# Side-chain preferences of an antibody Fv against a YdhG-like domain

The binder, an antibody Fv, covers a surface of a bacterial YdhG-like domain-containing protein formed by helices and loops. One loop presents aspartate, proline and tyrosine, and a neighbouring helix carries lysines among small nonpolar residues. All structures and binding effects here are computed estimates that await experimental testing.

Target sequence: MGAGRVGSFDDLMREVESSNVVSVARNLREVILEGLPGAVEVVRLGEGAASYGVGPKKMSDCHVYVMPHAHYVNLGFYFGARLPDPYGMLEGSGKRLRHIKVRSVVVARSKPVKALIAAGLEERRLALGFTSPG

Starting design: VH: QVQLQQPGAELVKPGASVKLSCKASGYTFTSYAMHWVKQRPGRGLEWIGRIIPKKDDTKYNEKFKSKATLTVDKPSSTAYMQLSSLTSEDSAVYYCARGNNVDPYDLDYWGQGTTVTVSS VL: QAVVTQESALTTSPGETVTLTCRSSTGINSWVDTVNWVQEKPDHLFTGLIGGTSNRMPGVPARFSGSLIGNKAALTITGAQTEDEAIYFCALDKTGDLVFGGGTKLTVL

Predicted starting complex, target first:
């Protein structure tokens, strides 16, 4: 329902008014790509989000998305309900989807954020039958 | 000013339980994780666990799962740790320590500690 | 599970640069692991210094810095002062399980 328009991450950033939110979003993207250098990025301009995964299919291949808002970035986990939450940071009450609100670059690059991204990727690899070399 | 107030000492008998308190002030209590740490002479520090007061969410070091129970009282901004079935191995100084607002496991402010002595 | 190892003691002089190290038996994965540094002064006075391996906590003097070098974490004091004489603990966060090192007694002569 809002998945028709695809663009670049820079296209998504042009829709964001706050320079802080742009900086947070770009840093989250860098962290995601550090965790999976070959990640497939799909920028869904109609949804206002960029998704990342081992493939392009949102509800099967993607572990995480970046969705800027006016004053923060939602870092979302498509299967967040299945993830360990050792730092108690996940929000949301839906069947699968969880998110955290990221307001600063320091938090975007913090270990709790990196740990959740890694957990999300590991969950997807296991669900899709991939193995992690360690 | 952030402060974590703990009683100085508790003298308890083997087999009993004790409930240690940590009264927080100078910040929004529900916005920060609270950790508990054990120190025995010559043995360094051991992490017991932490509680996220907003969610009443606890996580424990596996070694302490059957020993410690962490709770909070939000209206009084007080964290508690109950230690059960006390033995001489439980004689130690126990600290509460606050996680910061970047990473709940970055411990910025510490209480002065409560010395628990288990003696018959 | 992890065993975290620190030097037991180090000696430095005022104005010198000293580096304390922290090593984990399971290694330190720079992506999902971090090391905290805390200072203990007499009468059980603990103060957090460094979080997230390299982030100085508010109010901590600029002479304290944290880093990760290879598979070791380091606390560097650039221009040590006499009030820096203390015991320094590192704490390794392994995905929500915190493991302390044995502590380094720093003497400043």

Numbering is sequential along each chain. Binder residues are labelled heavy or light, and unlabelled residues belong to the target. Initially, heavy CDR-H2 meets the D85–L90 loop, CDR-H3 and CDR-L3 both contact Y87 and K111, and light W31 rests against the helices. Each mutant is built on the running best and compared with it.

## CDR-L2 and the region around Y87 and K111

Introduce M to F at light position 57 and the prediction is improved binding. Neither side chain at this CDR-L2 site holds a steady target contact, so the contacts leave the gain unexplained. The mutant becomes the running best.

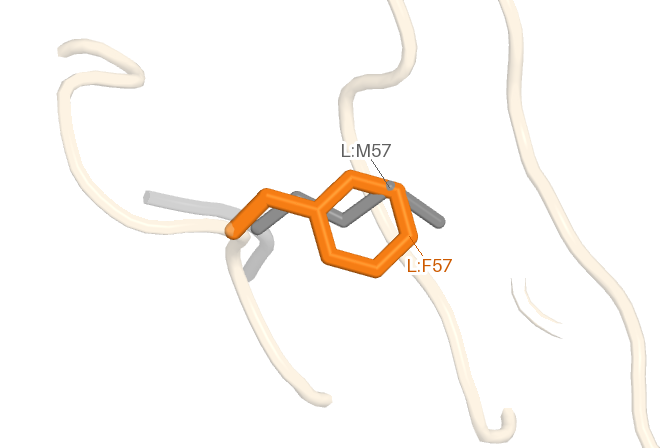
M to F at light 57, with no target residue near enough to draw; close-ups show old side chains in gray, new in orange and target residues in blue. These views use one predicted model apiece and draw its polar contacts as dashes; the text counts only contacts that most of the models share.

D to E at light position 93 is predicted to be detrimental to binding. In CDR-L3, the aspartate hydrogen-bonds to Y87 and forms a salt bridge with K111. Glutamate keeps the Y87 bond but loses K111, while the heavy D103–K111 bridge and the light G96 backbone bond to Y87 also disappear. The charge is unchanged, so the extra methylene probably misplaces the carboxylate.

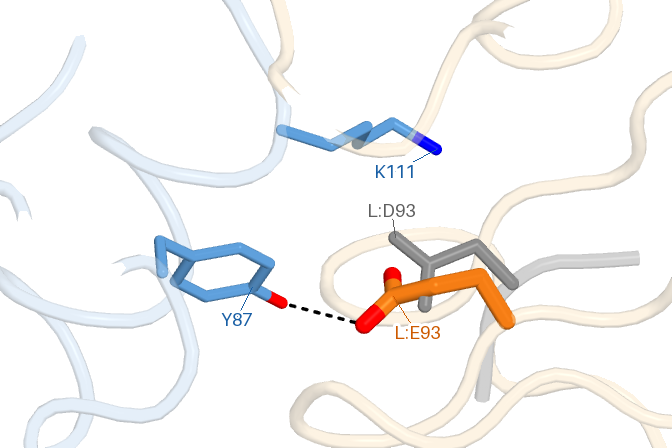
D to E at light 93, with Y87 and K111.

In the modelling, D to G at heavy position 103 with T to N at light position 34 appears to compromise binding severely. Heavy D103, in CDR-H3, bridges to K111 and packs against P112, whereas glycine only grazes V107, S110 and P112. Light N34 still lies against K111, but heavy P104 and Y105 lose Y87. This mutant cannot separate the two mutations.

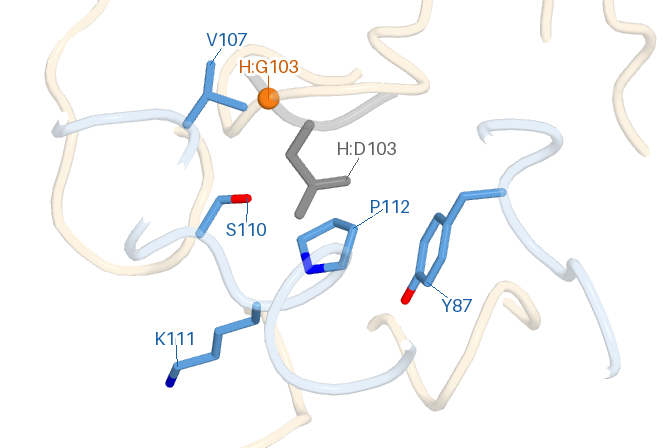
D to G at heavy 103, with Y87, V107, S110, K111 and P112.

For D to L at light position 93, the prediction in a word is worse. Leucine packs against Y87 but can form neither the hydrogen bond nor the salt bridge, and the same heavy D103 and light G96 interactions vanish as with glutamate. The site seems to need both the charge and the short reach of aspartate.

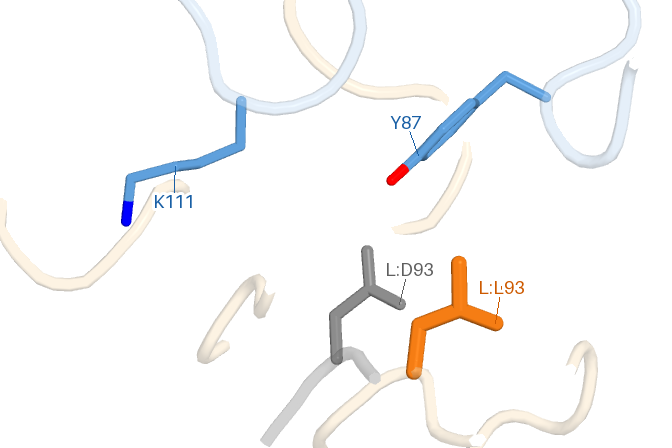
D to L at light 93, with Y87 and K111.

Against the target, D to N at heavy position 103 makes for a worse predicted binder. The similarly sized but neutral asparagine keeps the P112 packing and loses the K111 bridge. Light D93 also loses K111, suggesting that the two aspartates hold this lysine cooperatively.

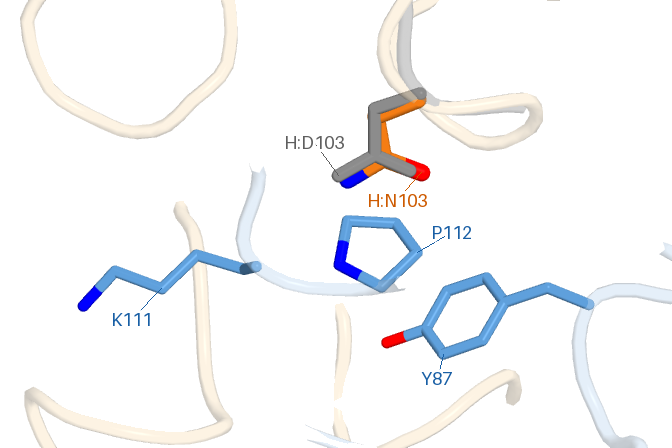
D to N at heavy 103, with Y87, K111 and P112.

With D to F at heavy position 103, predicted affinity falls sharply. A bulky ring replaces the partner of K111, but the complex is modelled too uncertainly to assign new contacts.

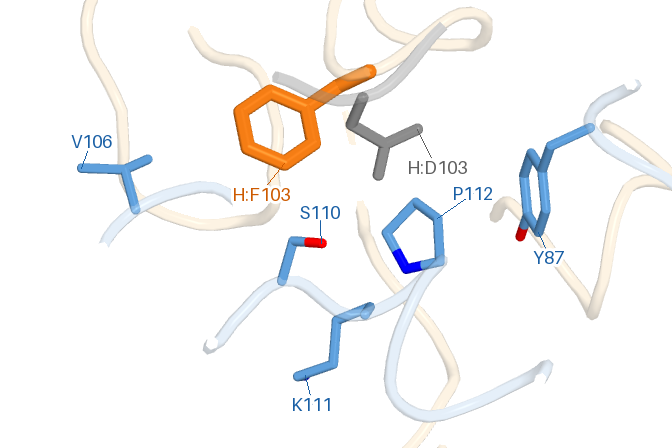
D to F at heavy 103, with Y87, V106, S110, K111 and P112.

Introduce D to G at heavy position 103 alone and the result is a large predicted decline. Glycine makes no lasting contact, giving up both K111 and P112, which may explain why it fares worse than asparagine. This mutation could by itself account for the earlier loss alongside light N34.

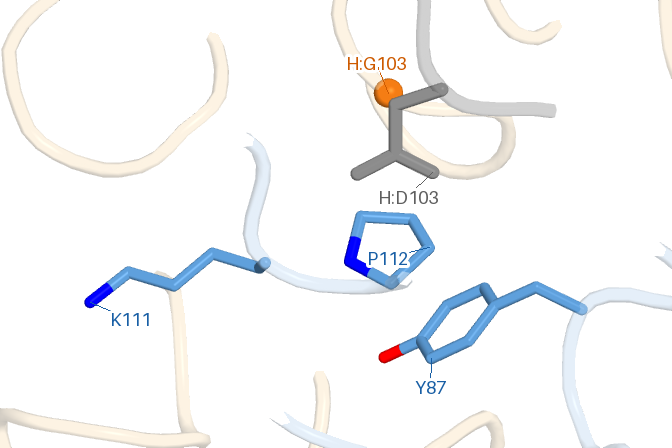
D to G at heavy 103, with Y87, K111 and P112.

## CDR-H2, CDR-H3 and CDR-L1

R to T at heavy position 50 is predicted to be highly detrimental. This CDR-H2 arginine hydrogen-bonds to the P86 backbone. Threonine is probably too short to do so, although the mutant yields no reliable binding geometry to inspect.

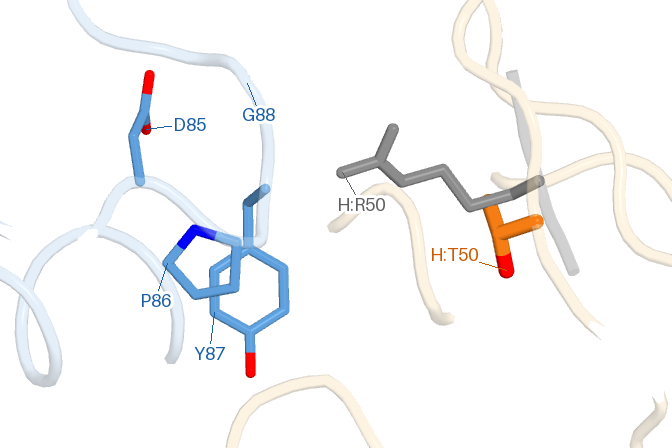
R to T at heavy 50, with D85, P86, Y87 and G88.

By computation, K to R at heavy position 59 with Y to K at heavy position 105 appears to weaken binding greatly. Arginine preserves the packing on P86, but lysine loses the tyrosine's contact with Y87. The heavy K55–D85 and heavy D103–K111 bridges also break. The missing ring is a plausible cause, though this pair does not isolate it.

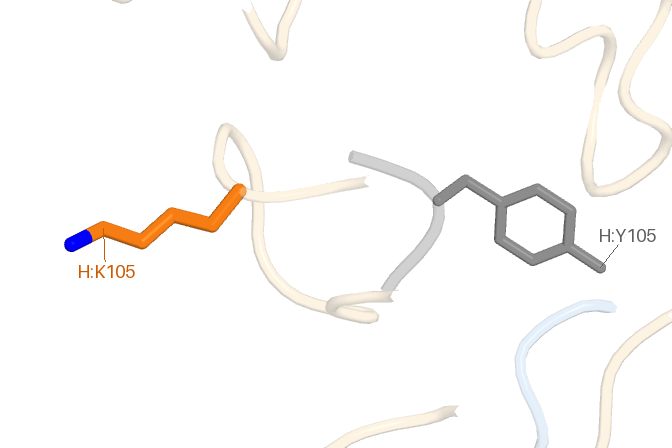
Y to K at heavy 105, with the old binder overlaid on the new pose and no target residue near enough to draw.

D to Y at heavy position 103 with P to Y at heavy position 104 is, in short, predicted to be far worse. Heavy Y103 lies against Y87, S110 and P112 but has no charge for K111. Heavy Y104 only brushes Y87, where proline packed against both Y87 and M89. New light-chain backbone bonds to K111 apparently do not compensate.

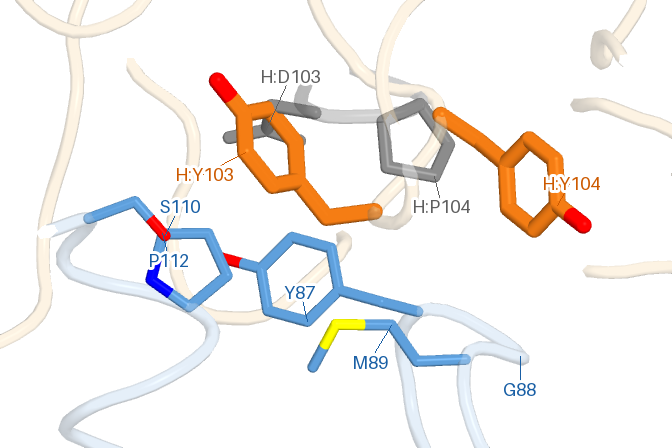
D to Y at heavy 103 and P to Y at heavy 104, with Y87, G88, M89, S110 and P112 and the old binder overlaid on the new pose.

P to M at heavy position 104 with D to E at light position 33 makes for a better predicted binder. The flexible, nonpolar methionine retains the packing on Y87 and M89, and glutamate, like aspartate, only skims K111. Heavy D103 trades its salt bridge and P112 contact for packing on K111 and a bond to its backbone. Light T34 gains a hydrogen bond to K111, while heavy K55 loses its D85 bridge. Neither mutation can be credited alone, and both join the running best.

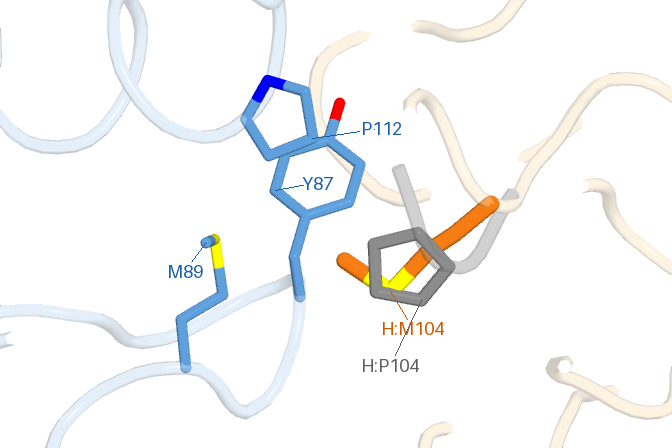
P to M at heavy 104, with Y87, M89 and P112.

With E to H at light position 33, predicted affinity decreases. Both CDR-L1 side chains make only marginal contact with K111, so the contacts offer no explanation. A negative charge near the lysine may help at a distance.

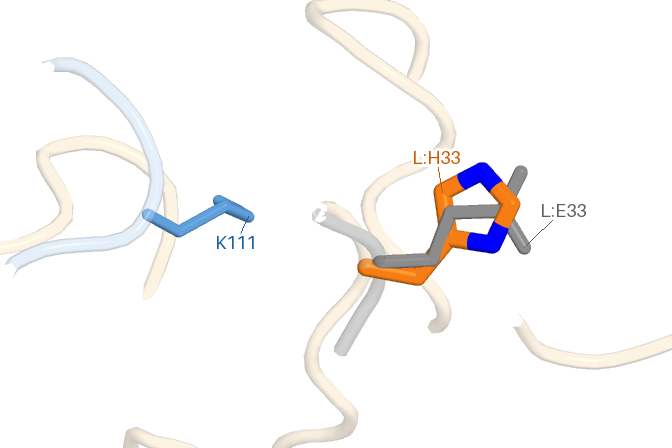
E to H at light 33, with K111.

Introduce Y to P at heavy position 105 with V to I at light position 32 and predicted binding declines steeply. Isoleucine packs against K114 as valine does, but proline loses Y87, and heavy D103 loses its packing and backbone bond with K111. Proline may reshape CDR-H3, though the two effects are not separated.

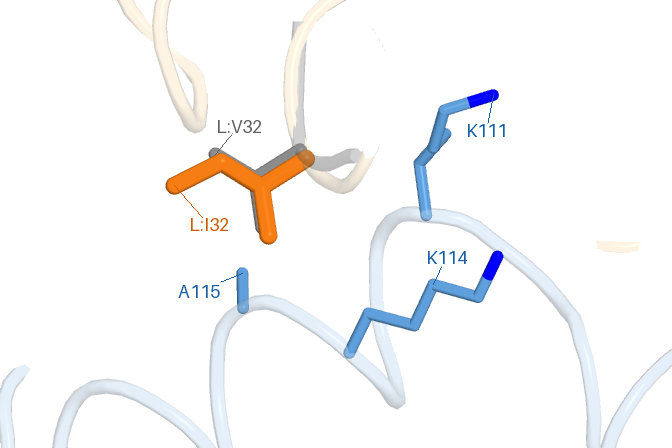
V to I at light 32, with K111, K114 and A115.

V to N at heavy position 102 with Y to F at heavy position 105 is expected to be strongly detrimental. Phenylalanine keeps the Y87 packing, while the polar asparagine gives up valine's contact with V106 and only grazes S110 and P112. Heavy M104 loses M89, and heavy D103 loses its backbone bond to K111. Either reduced nonpolar packing or the missing tyrosine hydroxyl could be responsible.

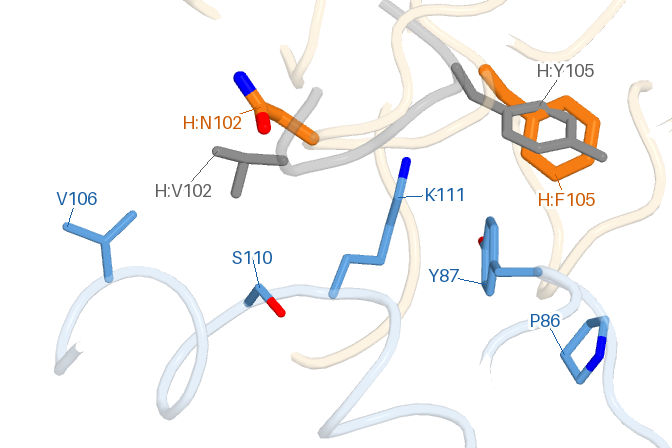
V to N at heavy 102 and Y to F at heavy 105, with P86, Y87, V106, S110 and K111.

## The D85–G88 loop and the CDR-H3 contacts

In the modelling, D to H at heavy position 57 appears to boost binding. This CDR-H2 aspartate sits near the like-charged D85, so histidine probably relieves repulsion while adding packing against G88. Heavy V102 shifts from V106 to V107, S110 and P112, and backbone bonds to L90 and K111 are lost. The mutant becomes the running best, in which heavy D103 again bridges to K111.

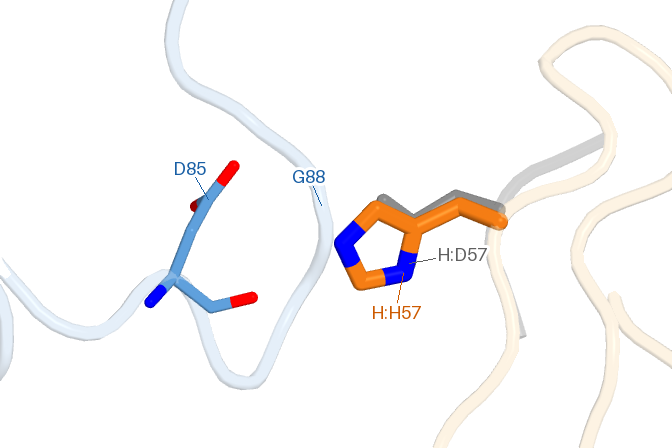
D to H at heavy 57, with D85 and G88.

For D to Y at heavy position 103 alone, the prediction in brief is far worse. Tyrosine packs against Y87, K111 and P112 just as aspartate does, but the salt bridge is gone and heavy V102 loses S110 and P112. Packing seems to be no substitute for a compact acid here.

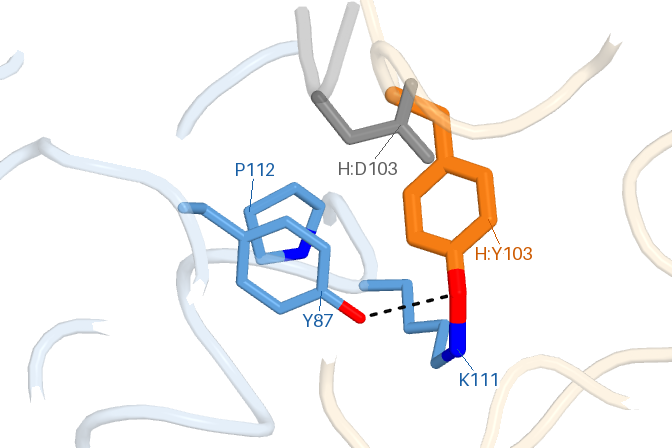
D to Y at heavy 103, with Y87, K111 and P112.

On its own, Y to K at heavy position 105 makes for a much worse predicted binder. Lysine holds no steady contact in place of the tyrosine's packing on Y87, and heavy V102 and D103 lose contacts too. The ring likely helps seat the whole loop, and its removal could explain the earlier result with heavy R59.

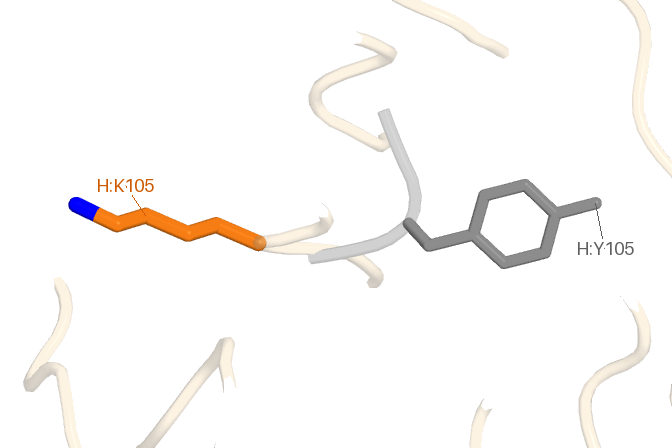
Y to K at heavy 105, with the old binder overlaid on the new pose and no target residue near enough to draw.

## The interface as a whole

The best design carries M to F at light 57, D to E at light 33, P to M at heavy 104 and D to H at heavy 57. It is predicted to bind far better than the starting design, with a confidently modelled interface.

Final design: VH: QVQLQQPGAELVKPGASVKLSCKASGYTFTSYAMHWVKQRPGRGLEWIGRIIPKKDHTKYNEKFKSKATLTVDKPSSTAYMQLSSLTSEDSAVYYCARGNNVDMYDLDYWGQGTTVTVSS VL: QAVVTQESALTTSPGETVTLTCRSSTGINSWVETVNWVQEKPDHLFTGLIGGTSNRFPGVPARFSGSLIGNKAALTITGAQTEDEAIYFCALDKTGDLVFGGGTKLTVL

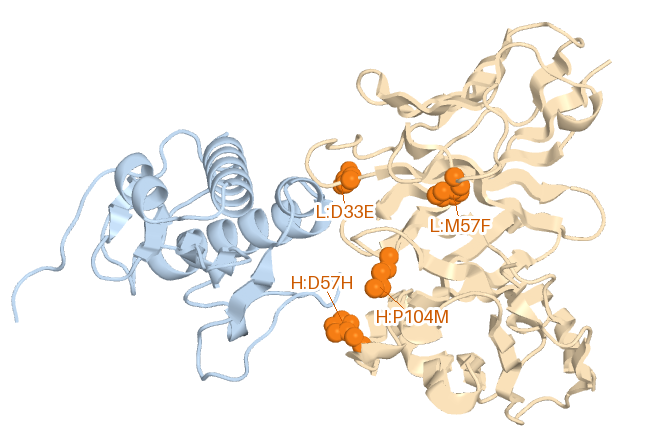
The final complex, with the target in pale blue, the binder in pale orange and side chains that differ from the start as orange spheres.

The predictions favor an interface centred on Y87 and K111, with aspartates at light 93 and heavy 103, tyrosine at heavy 105 against Y87, and arginine at heavy 50 reaching the P86 backbone. Around this core they favor histidine at heavy 57, methionine at heavy 104 together with glutamate at light 33, and, for reasons unclear, phenylalanine at light 57. Heavy V102 and light W31 supply nonpolar packing on the helices, although neither is varied alone. The changes to avoid are neutralizing or enlarging either central aspartate, shortening heavy R50, removing the ring at heavy 105, and placing an acid beside D85.